The starting design is a nanobody that rests its CDR3 loop along a strand of its target, a retroviral aspartyl protease from Chloroflexota, while its framework covers a neighbouring helix. All structures and binding effects here are computed predictions, with no experimental measurement behind them.

Target sequence: MGSFSTTVRVGNPAGGDTFEVEALVDTGASHSMFPTSLLDALHIARRSQFDGTLADGSEVSYWSGWALIGIDGEEATCRVIFGPEGDDSSVVGSTTLQMLMFKVDPVREVLEPTTRIRL

Starting nanobody: QVQLQESGGGLVQAGGSLRLSCAASGSIYRVNAMGWYRQAPGKEREFVAGINSSRSTNYADSVKGRFTISRDNDTVYLQMNSLKPEDTAVYYCAAIAIRRGGSRPVKAYWGQGTQVTVSS

Backbone model:
């Protein structure tokens, strides 16, 4: 599936400033990830760790926390991962898109609102 | 192009003080936040202190009460008092900013670092 970028608002659920961030839409990722420096600047607290094993057998650990995520007119508090620095390091994952009730149109490379949910 | 330049590092005895400065320059529309990170040899980079445009601050627990971050426009300062050998590291300035003439999304920018060495 082709990937594309979209503008995402990121903020602290407790209020304060929000940042607009260019993020890659990647339904292969379960959780959204943003540079650690950006989340620190928003005062996002580290709440719990995700641990995982990479394909080469190495162990990795990332902190996660709760961030207010907005796309277009939709927003929700979502778990996000404190990720690496660098250009193109921001990712919107599938659980965030589901919470905001978006679906991906991979041909047009856009996010489309959906009014149908699974109960 | 946005550039960050640190200054003020050096060698100091335990219990001493240093003041770091970092100026953001270049094609900047707005600097939304600035902060300091540090990395000691063999360790991961860690957050030290941050300050946003409304001057709200946050600090790592290891430096609370000893370090003070402040900001004047696009320049951030770190006053480091009661320095300990454990504070020895390369200190990096970081900024969350919008580039002039670019799109509205922010990016994170980093300086090249300045060495702080605290001897006992």
């Amino acid at each position: 599936m082709g990937s594309f970028s979209t503008t995402v608002r990121v903020g602290n659920p407790a209020g304060g400033d929000t940042f607009e961030v260019e993020a890659l839409v990647d339904t292969g990722a379960s959780h959204s990830m943003f540079p650690t420096s950006l989340l620190d600047a928003l005062h996002i607290a580290r709440r719990s760790q995700f641990d995982g094993t990479l394909a080469d057998g190495s162990e990795v650990s990332y902190w996660s926390g709760w961030a207010l995520i907005g796309i277009d007119g939709e927003e929700a508090t979502c778990r996000v991962i404190f990720g690496p620095e660098g250009d193109d390091s921001s990712v919107v994952g599938s659980t965030t898109l589901q919470m905001l009730m978006f679906k991906v149109d991979p041909v047009r490379e856009v996010l489309e609102p959906t009014t149908r949910i699974r109960l | 192009q946005v550039q960050l330049q640190e200054s003020g590092g050096g060698l100091v005895q335990a219990g001493g003080s240093l003041r770091l400065s970092c100026a953001a320059s270049g094609s900047i529309y707005r600097v939304n936040a600035m902060g300091w990170y540090r990395q000691a040899p063999g360790k991961e980079r860690e957050f030290v202190a941050g300050i946003n445009s409304s001057r709200s601050t946050n600090y790592a627990d290891s430096v609370k009460g000893r370090f003070t971050i402040s900001r004047d426009n696009d320049t951030v300062y770190l006053q480091m008092n009661s320095l300990k050998p454990e504070d020895t590291a390369v200190y990096y300035c970081a900024a969350i900013a919008i580039r002039r003439g670019g799109s509205r999304p922010v990016k994170a920018y980093w300086g090249q670092g300045t060495q702080v060495t605290v001897s006992s």

Numbering is sequential along each chain rather than by an antibody scheme. Binder Val106 makes a backbone hydrogen bond with target Glu20 and joins binder Asn32 and Ile96 around target Phe19. The binder's Tyr37, Phe47 and Trp110 meet the target helix at Ser37 and Asp40. Each mutant carries substitutions in the incumbent, the best nanobody so far.

How do Ser56Ala, Thr57Pro and Val106Ile change binding? Binder Ser56 and Thr57 graze target His43, while Val106 lies against target Phe19. Predicted binding erodes badly, and no reliable pose emerges. Proline may distort CDR2, or isoleucine may crowd the strand, but the effects cannot be separated.

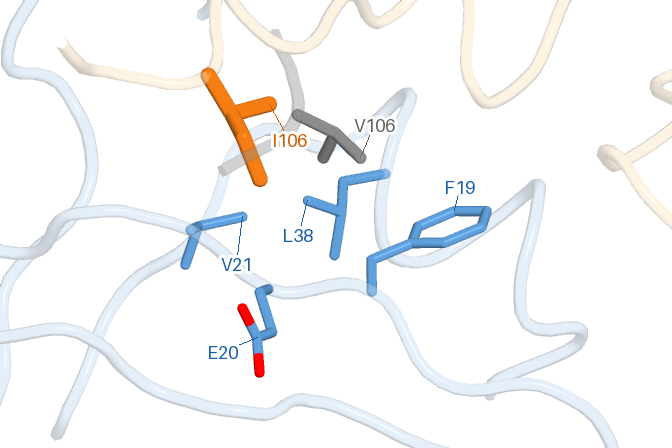
Val106Ile is shown with the old side chain gray, the new one orange, and target Phe19, Glu20, Val21 and Leu38 blue. Here and below, any dashes link polar atoms that lie close in one sampled model; the text goes by what most predictions agree on, which may be fewer bonds.

Would Asn32Leu, Arg55Gly and Pro105Lys strengthen the grip? Binder Asn32 touches target Phe19, Pro105 touches target Val21 and Glu22, and Arg55 has no steady partner. Yes, predicted binding strengthens, and this mutant becomes the incumbent. Leu32 keeps the Phe19 contact and Gly55 stays free. Lys105 retains proline's partners, reaches target Glu20, hydrogen-bonds to Thr7 and forms a salt bridge with Glu22. A long, positive side chain on this acidic strand plausibly contributes.

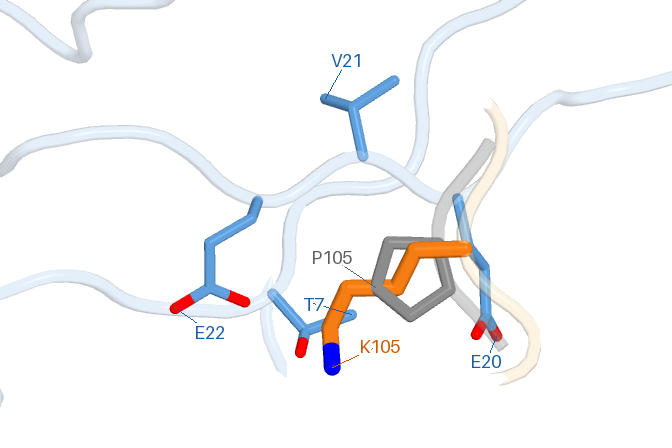
Pro105Lys is shown beside target Thr7, Glu20, Val21 and Glu22.

Does the Ser53Pro, Asn58Glu and Val106Asn mutant enhance binding? Binder Ser53 now hydrogen-bonds to target Asp17, while Asn58 and Val106 rest on target His43 and Phe19, respectively. No, modelled binding falls sharply, without a dependable pose. Losing the serine hydroxyl or placing a polar amide against Phe19 could be responsible.

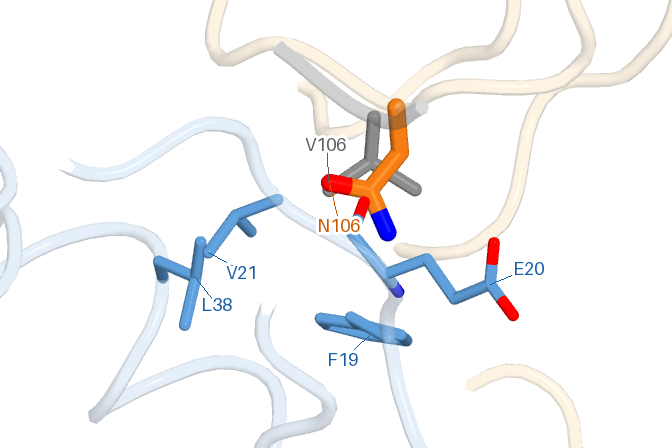
Val106Asn is laid onto the incumbent's pose near target Phe19, Glu20, Val21 and Leu38.

Do Leu32Val, Lys105Thr and Ala108Gly help or harm? Binder Leu32 meets target Phe19, Lys105 spans target Thr7 and Glu20 through Glu22, and Ala108 brushes target Ser37 and Glu85. They harm predicted binding greatly, leaving the placement uncertain. All three side chains shrink, which may cost reach and packing.

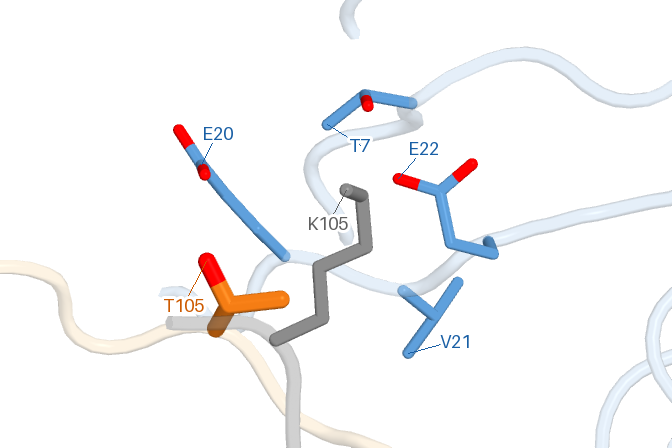
Lys105Thr is shown with target Thr7, Glu20, Val21 and Glu22.

Would Ala33Tyr, Ile96Met and Lys105Leu be a gain or a loss? Binder Ala33 grazes target Ala41, Ile96 sits against target Phe19, Ser37 and Leu38, and Lys105 pairs with target Glu22. Neither one is predicted, so the incumbent stays. Tyr33 leans on Ala41, Met96 keeps isoleucine's partners, and Leu105 covers target Glu20 through Glu22. Added packing may offset the loss of lysine's polar bonds and of binder Ser53's bond to target Asp17.

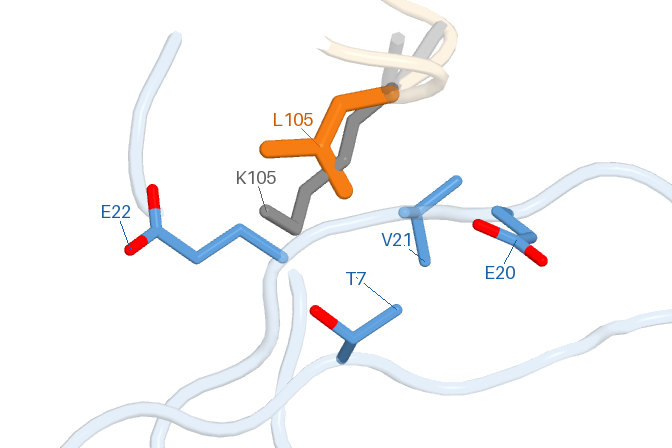
Lys105Leu is shown against target Thr7, Glu20, Val21 and Glu22.

What do Ala33Lys, Lys105Leu and Lys107Arg do to binding? Binder Ala33 and Lys107 skim target Ala41 and Asp87, respectively, while Lys105 bonds to target Thr7 and Glu22. They erode computed binding severely. Lys33 contacts Ala41, Leu105 covers target Thr7, Glu20 and Val21, and Arg107 remains peripheral. Binder Arg104 gains a salt bridge to Glu20, but binder Phe47 and Ser53 lose target Asp40 and Asp17. Since the previous mutant tolerates Leu105, suspicion falls on Lys33 or Arg107.

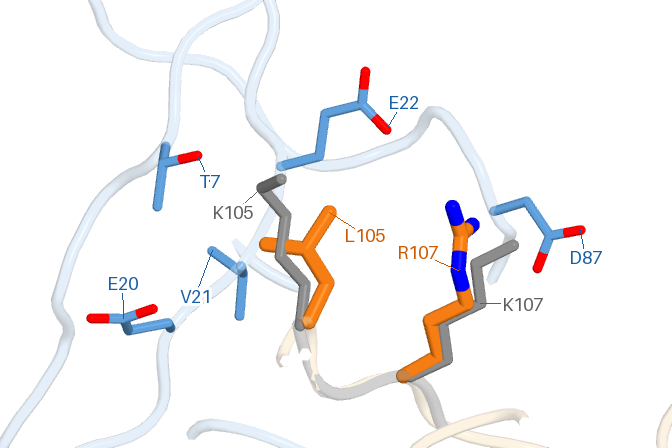
Lys105Leu and Lys107Arg are shown with target Thr7, Glu20, Val21, Glu22 and Asp87.

Would Leu32Ile, Ala33Gly and Ile96His tighten the hold? Binder Leu32 and Ile96 share target Phe19, with Ala33 just reaching target Ala41. No, the predicted grip is far weaker, with no trustworthy pose. Polar histidine may fit poorly beside the target's hydrophobic Phe19 and Leu38.

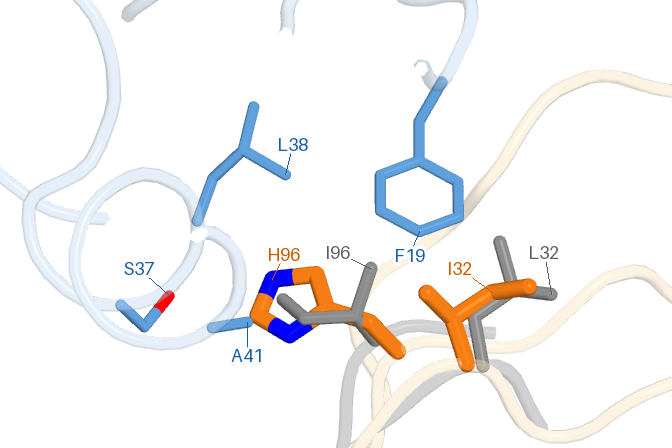
Ile96His and Leu32Ile are shown near target Phe19, Ser37, Leu38 and Ala41.

Does combining Ala33Thr, Ser56Gly and Val106Ala enhance binding? Binder Ala33 and Ser56 lightly touch target Ala41 and His43, respectively, and Val106 meets target Phe19. No, expected binding drops steeply. Thr33 settles against Ala41, and Ala106 keeps both Phe19 and the backbone bond. However, binder Phe47, Ser53 and Ile96 lose target Asp40, Asp17 and Ser37, respectively, suggesting a wider loosening.

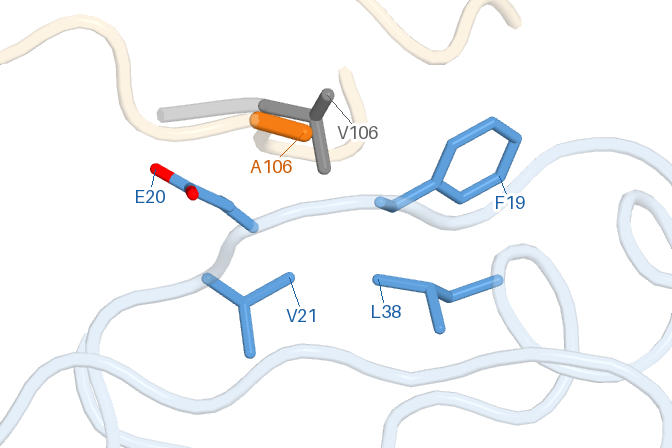
Val106Ala is shown beside target Phe19, Glu20, Val21 and Leu38.

Do Leu32Asn, Lys105Leu and Ala108Pro help or harm? Binder Leu32 contacts target Phe19, Lys105 bonds to target Thr7 and Glu22, and Ala108 skims target Ser37 and Glu85. They help predicted binding, and this mutant becomes the incumbent, carrying Gly55 along. The restored Asn32 still meets Phe19, Leu105 covers target Thr7, Glu20 and Val21, and Pro108 rests on target Pro35. Lysine's salt bridge and binder Ser53's bond to target Asp17 both go. Proline may add packing and stiffen CDR3, although its contribution is not isolated.

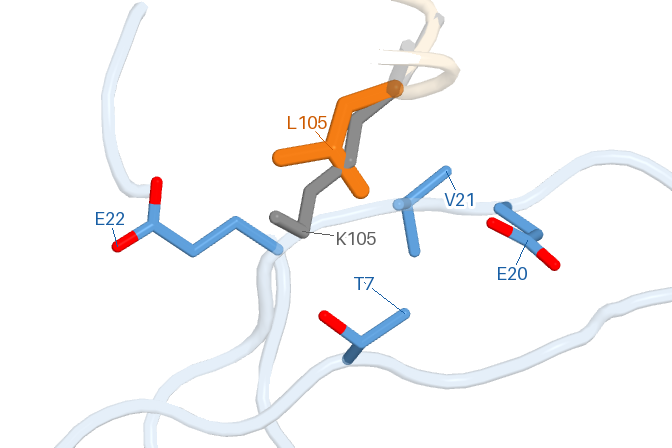
Lys105Leu is shown among target Thr7, Glu20, Val21 and Glu22.

Would Ala33Phe, Ser53Leu and Ile96Thr be a gain or a loss? Binder Ala33 grazes target Phe19 and Ala41, Ser53 grazes target Asp17, and Ile96 nestles against target Phe19, Ser37 and Leu38. A large loss is predicted. Phe33 packs against Ala41, but Leu53 finds no steady partner and Thr96 makes only glancing contacts. Smaller, polar threonine probably underfills this hydrophobic spot.

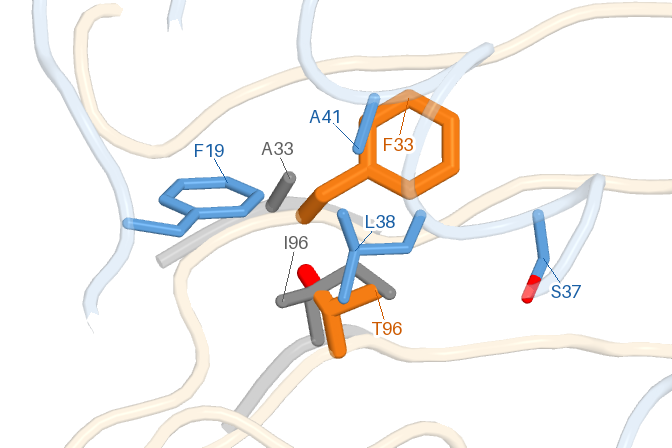
Ile96Thr and Ala33Phe are shown with target Phe19, Ser37, Leu38 and Ala41.

How do Asn52Arg, Arg99Leu and Lys107Arg affect binding? Binder Asn52 brushes target Asp17 and His43, Lys107 brushes target Asp87, and Arg99 has no lasting contact. Modelled binding erodes greatly, and the nanobody shifts. Arg52 now forms a salt bridge with target Glu74, touches Pro113 and hydrogen-bonds to the backbone of Met101. Binder Leu99 and Arg107 lack steady partners, and Trp110 loses its hydrogen bond to target Glu85. The new bonds apparently cannot compensate for the altered seating.

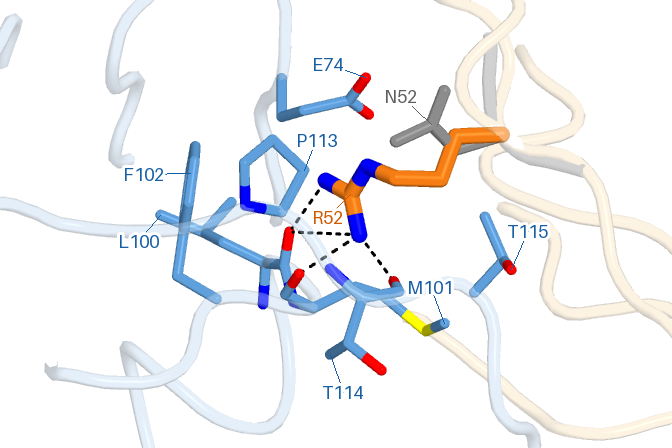
Asn52Arg is shown near target Glu74, Met101 and Pro113, with the incumbent laid onto the mutant's pose.

Would Asn52Lys, Arg104Tyr and Leu105Tyr strengthen the grip? Binder Asn52 skims target Asp17 and His43, Arg104 skims target Glu20, and Leu105 covers target Thr7, Glu20 and Val21. No, the predicted grip weakens drastically, and the pose is unresolved. Adjacent aromatic rings may be too bulky along the strand.

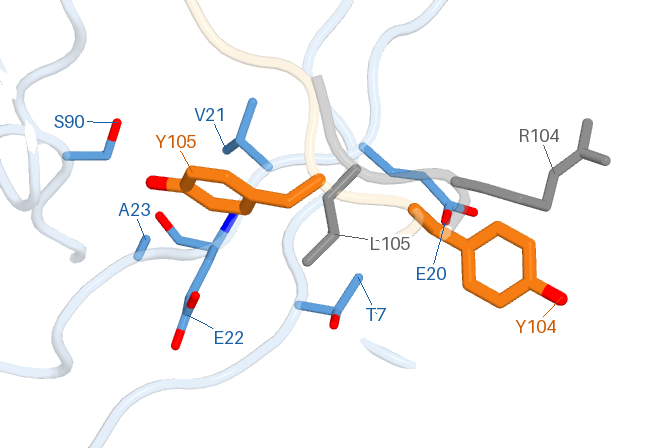
Leu105Tyr and Arg104Tyr are laid onto the incumbent's pose by target Thr7, Glu20, Val21 and Glu22.

Does the Ser56Lys, Ile96Tyr and Pro108Met mutant enhance binding? Binder Ser56 grazes target His43, Ile96 meets target Phe19, Ser37 and Leu38, and Pro108 meets target Pro35. No, computed binding is much reduced, with no convincing pose. Tyrosine may overfill isoleucine's space, and removing proline may loosen the loop.

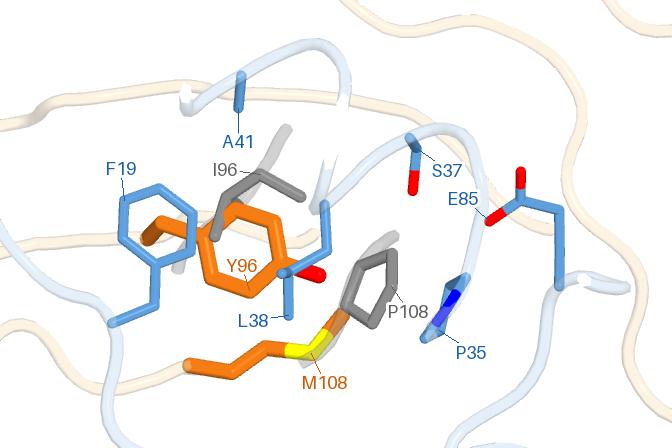
Ile96Tyr and Pro108Met are shown near target Phe19, Pro35, Ser37 and Leu38.

Do Asn52Gln, Ser53Arg and Lys107Val help or harm? The original residues only skirt the target, around its Asp17, His43 and Asp87. They harm predicted binding severely, and no reliable pose remains. Such light contacts do not explain so large a drop.

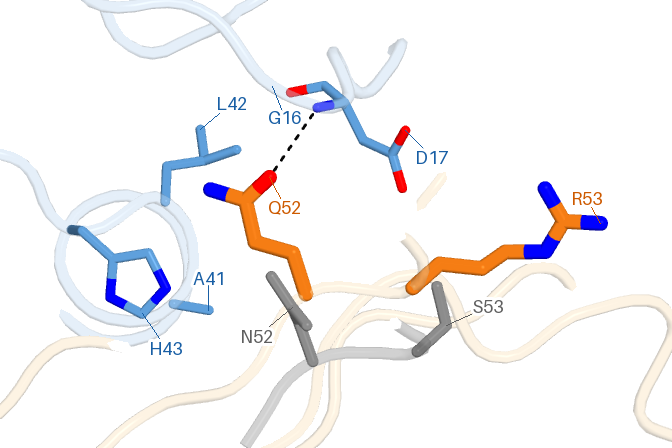
Asn52Gln and Ser53Arg are shown with target Asp17, Ala41 and His43.

Would Asn52Pro, Asn58Ser and Val106Ala be a gain or a loss? Binder Asn52 brushes target Asp17 and His43, Asn58 rests on His43, and Val106 holds target Phe19 and Glu20. Neither one, by prediction, and the incumbent stays. Pro52 grazes Asp17, Ser58 grazes His43, and binder Ile96 loses target Ser37. Ala106 keeps valine's contacts, including the backbone bond, which may explain the tolerance in this combination.

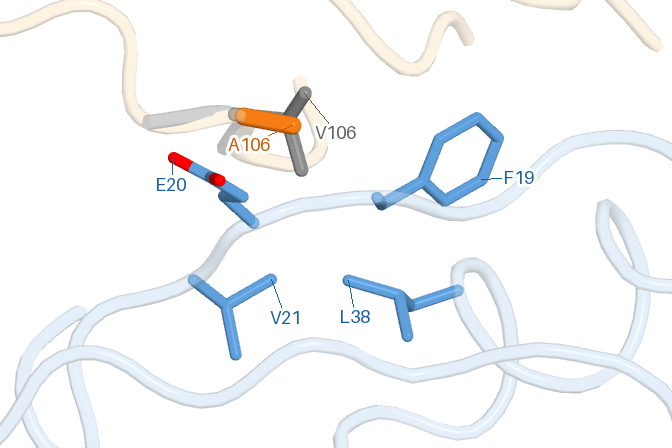
Val106Ala is shown against target Phe19, Glu20, Val21 and Leu38.

How do Arg104Lys, Lys107Arg and Pro108Glu change binding? Binder Arg104 and Lys107 skim target Glu20 and Asp87, respectively, while Pro108 sits on target Pro35. Expected binding erodes sharply, leaving no clear pose. Glutamate gives up proline's rigidity and may be repelled by target Glu85 and Asp87.

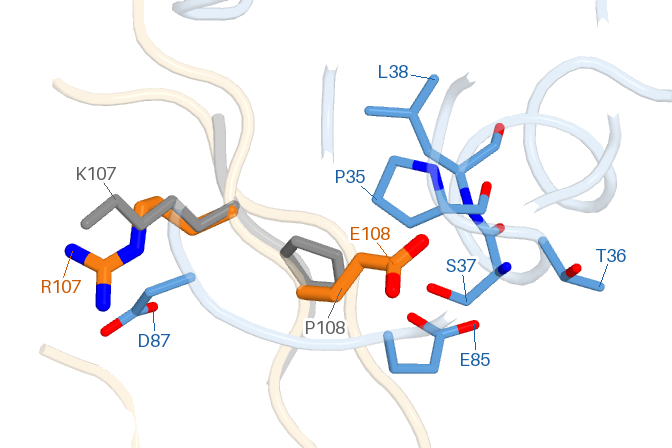
Pro108Glu and Lys107Arg are laid onto the incumbent's pose near target Pro35, Glu85 and Asp87.

Would Ile96Asn, Leu105Tyr and Pro108Tyr firm up the grip? The original residues cover target Phe19 and Leu38, the Glu20 strand, and Pro35. No, the modelled grip is far weaker and its geometry uncertain. Polar or bulky replacements probably disrupt several nonpolar contacts at once.

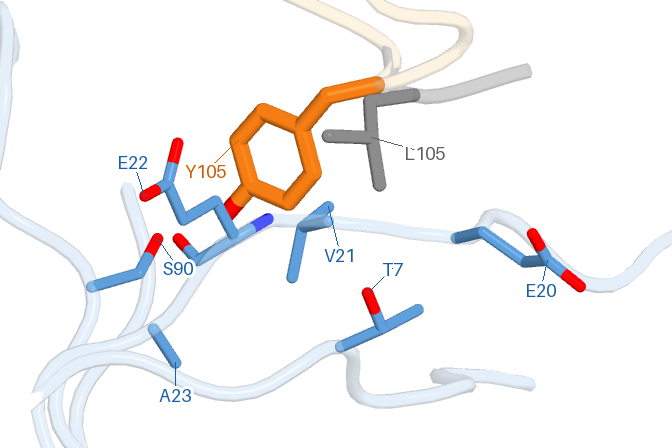
Leu105Tyr is laid onto the incumbent's pose beside target Thr7, Glu20, Val21 and Glu22.

Does combining Asn52Lys, Ser53Lys and Ser56Thr enhance binding? These CDR2 positions lightly touch the target around Asp17 and His43. No, predicted binding falls steeply, without a credible pose. The contacts leave the cause unclear, though a nearby aspartate evidently does not guarantee a benefit from lysines.

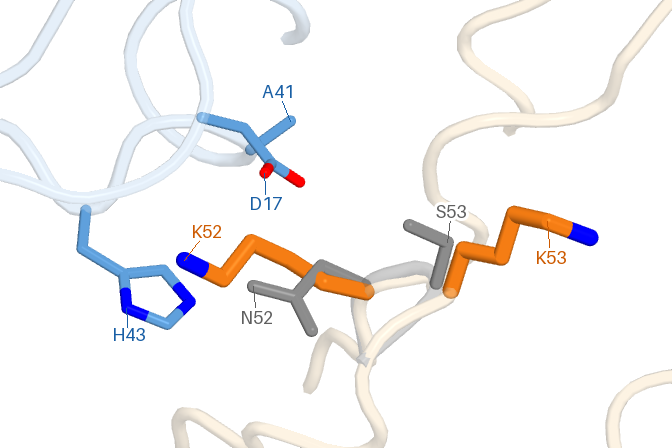
Asn52Lys and Ser53Lys are laid onto the incumbent's pose near target Asp17, Ala41 and His43.

Do Asn52Arg, Arg104Gly and Lys107His help or harm? Binder Asn52 grazes target Asp17 and His43, while Arg104 and Lys107 graze target Glu20 and Asp87. They harm computed binding greatly, and no settled pose emerges. Arginine may crowd CDR2, while CDR3 loses positive charge facing an acidic surface.

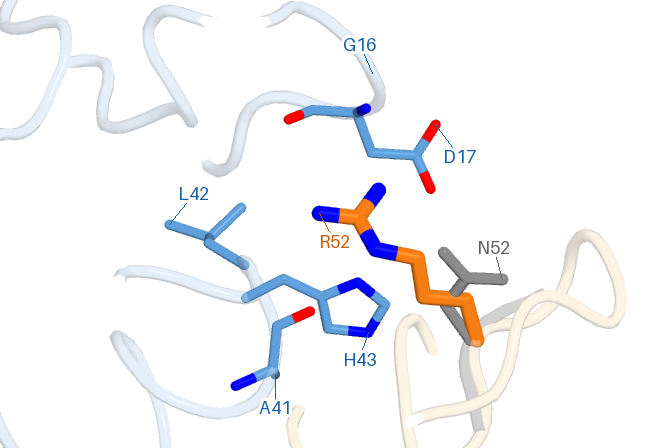
Asn52Arg is laid onto the incumbent's pose by target Asp17, Ala41 and His43.

The best design overall is the Leu32Asn, Lys105Leu and Ala108Pro mutant, which differs from the start by Arg55Gly, Pro105Leu and Ala108Pro. It is predicted to bind far better than the starting nanobody, with a confidently modelled interface.

Final nanobody: QVQLQESGGGLVQAGGSLRLSCAASGSIYRVNAMGWYRQAPGKEREFVAGINSSGSTNYADSVKGRFTISRDNDTVYLQMNSLKPEDTAVYYCAAIAIRRGGSRLVKPYWGQGTQVTVSS

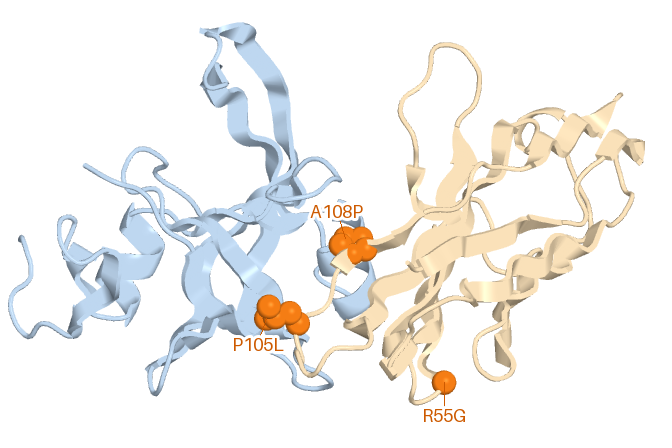
The final complex shows the target in pale blue and the binder in pale orange, with side chains that differ from the start as orange spheres.

Against this target, the predictions favor nonpolar packing of the right size. Binder position 96 suits isoleucine, or possibly methionine, against target Phe19 and Leu38. Binder Val106 and Asn32 complete the cover of Phe19, with Val106 also bonding to the backbone of target Glu20. Position 105 suits leucine or lysine stretched along the target strand, with the salt bridge optional, and proline at 108 suits target Pro35. Binder Tyr37, Phe47 and Trp110, never substituted here, supply aromatic contacts around target Ser37, Asp40 and Glu85, while binder Asn58's packing against target His43 appears less essential.

The predictions disfavor mutants with polar or aromatic residues at binder position 96, tyrosine or threonine at 105, replacements for Pro108, or longer side chains at 52 and 53, as well as those that pull binder Phe47 off target Asp40. Because the substitutions come in groups, each of these preferences remains an inference.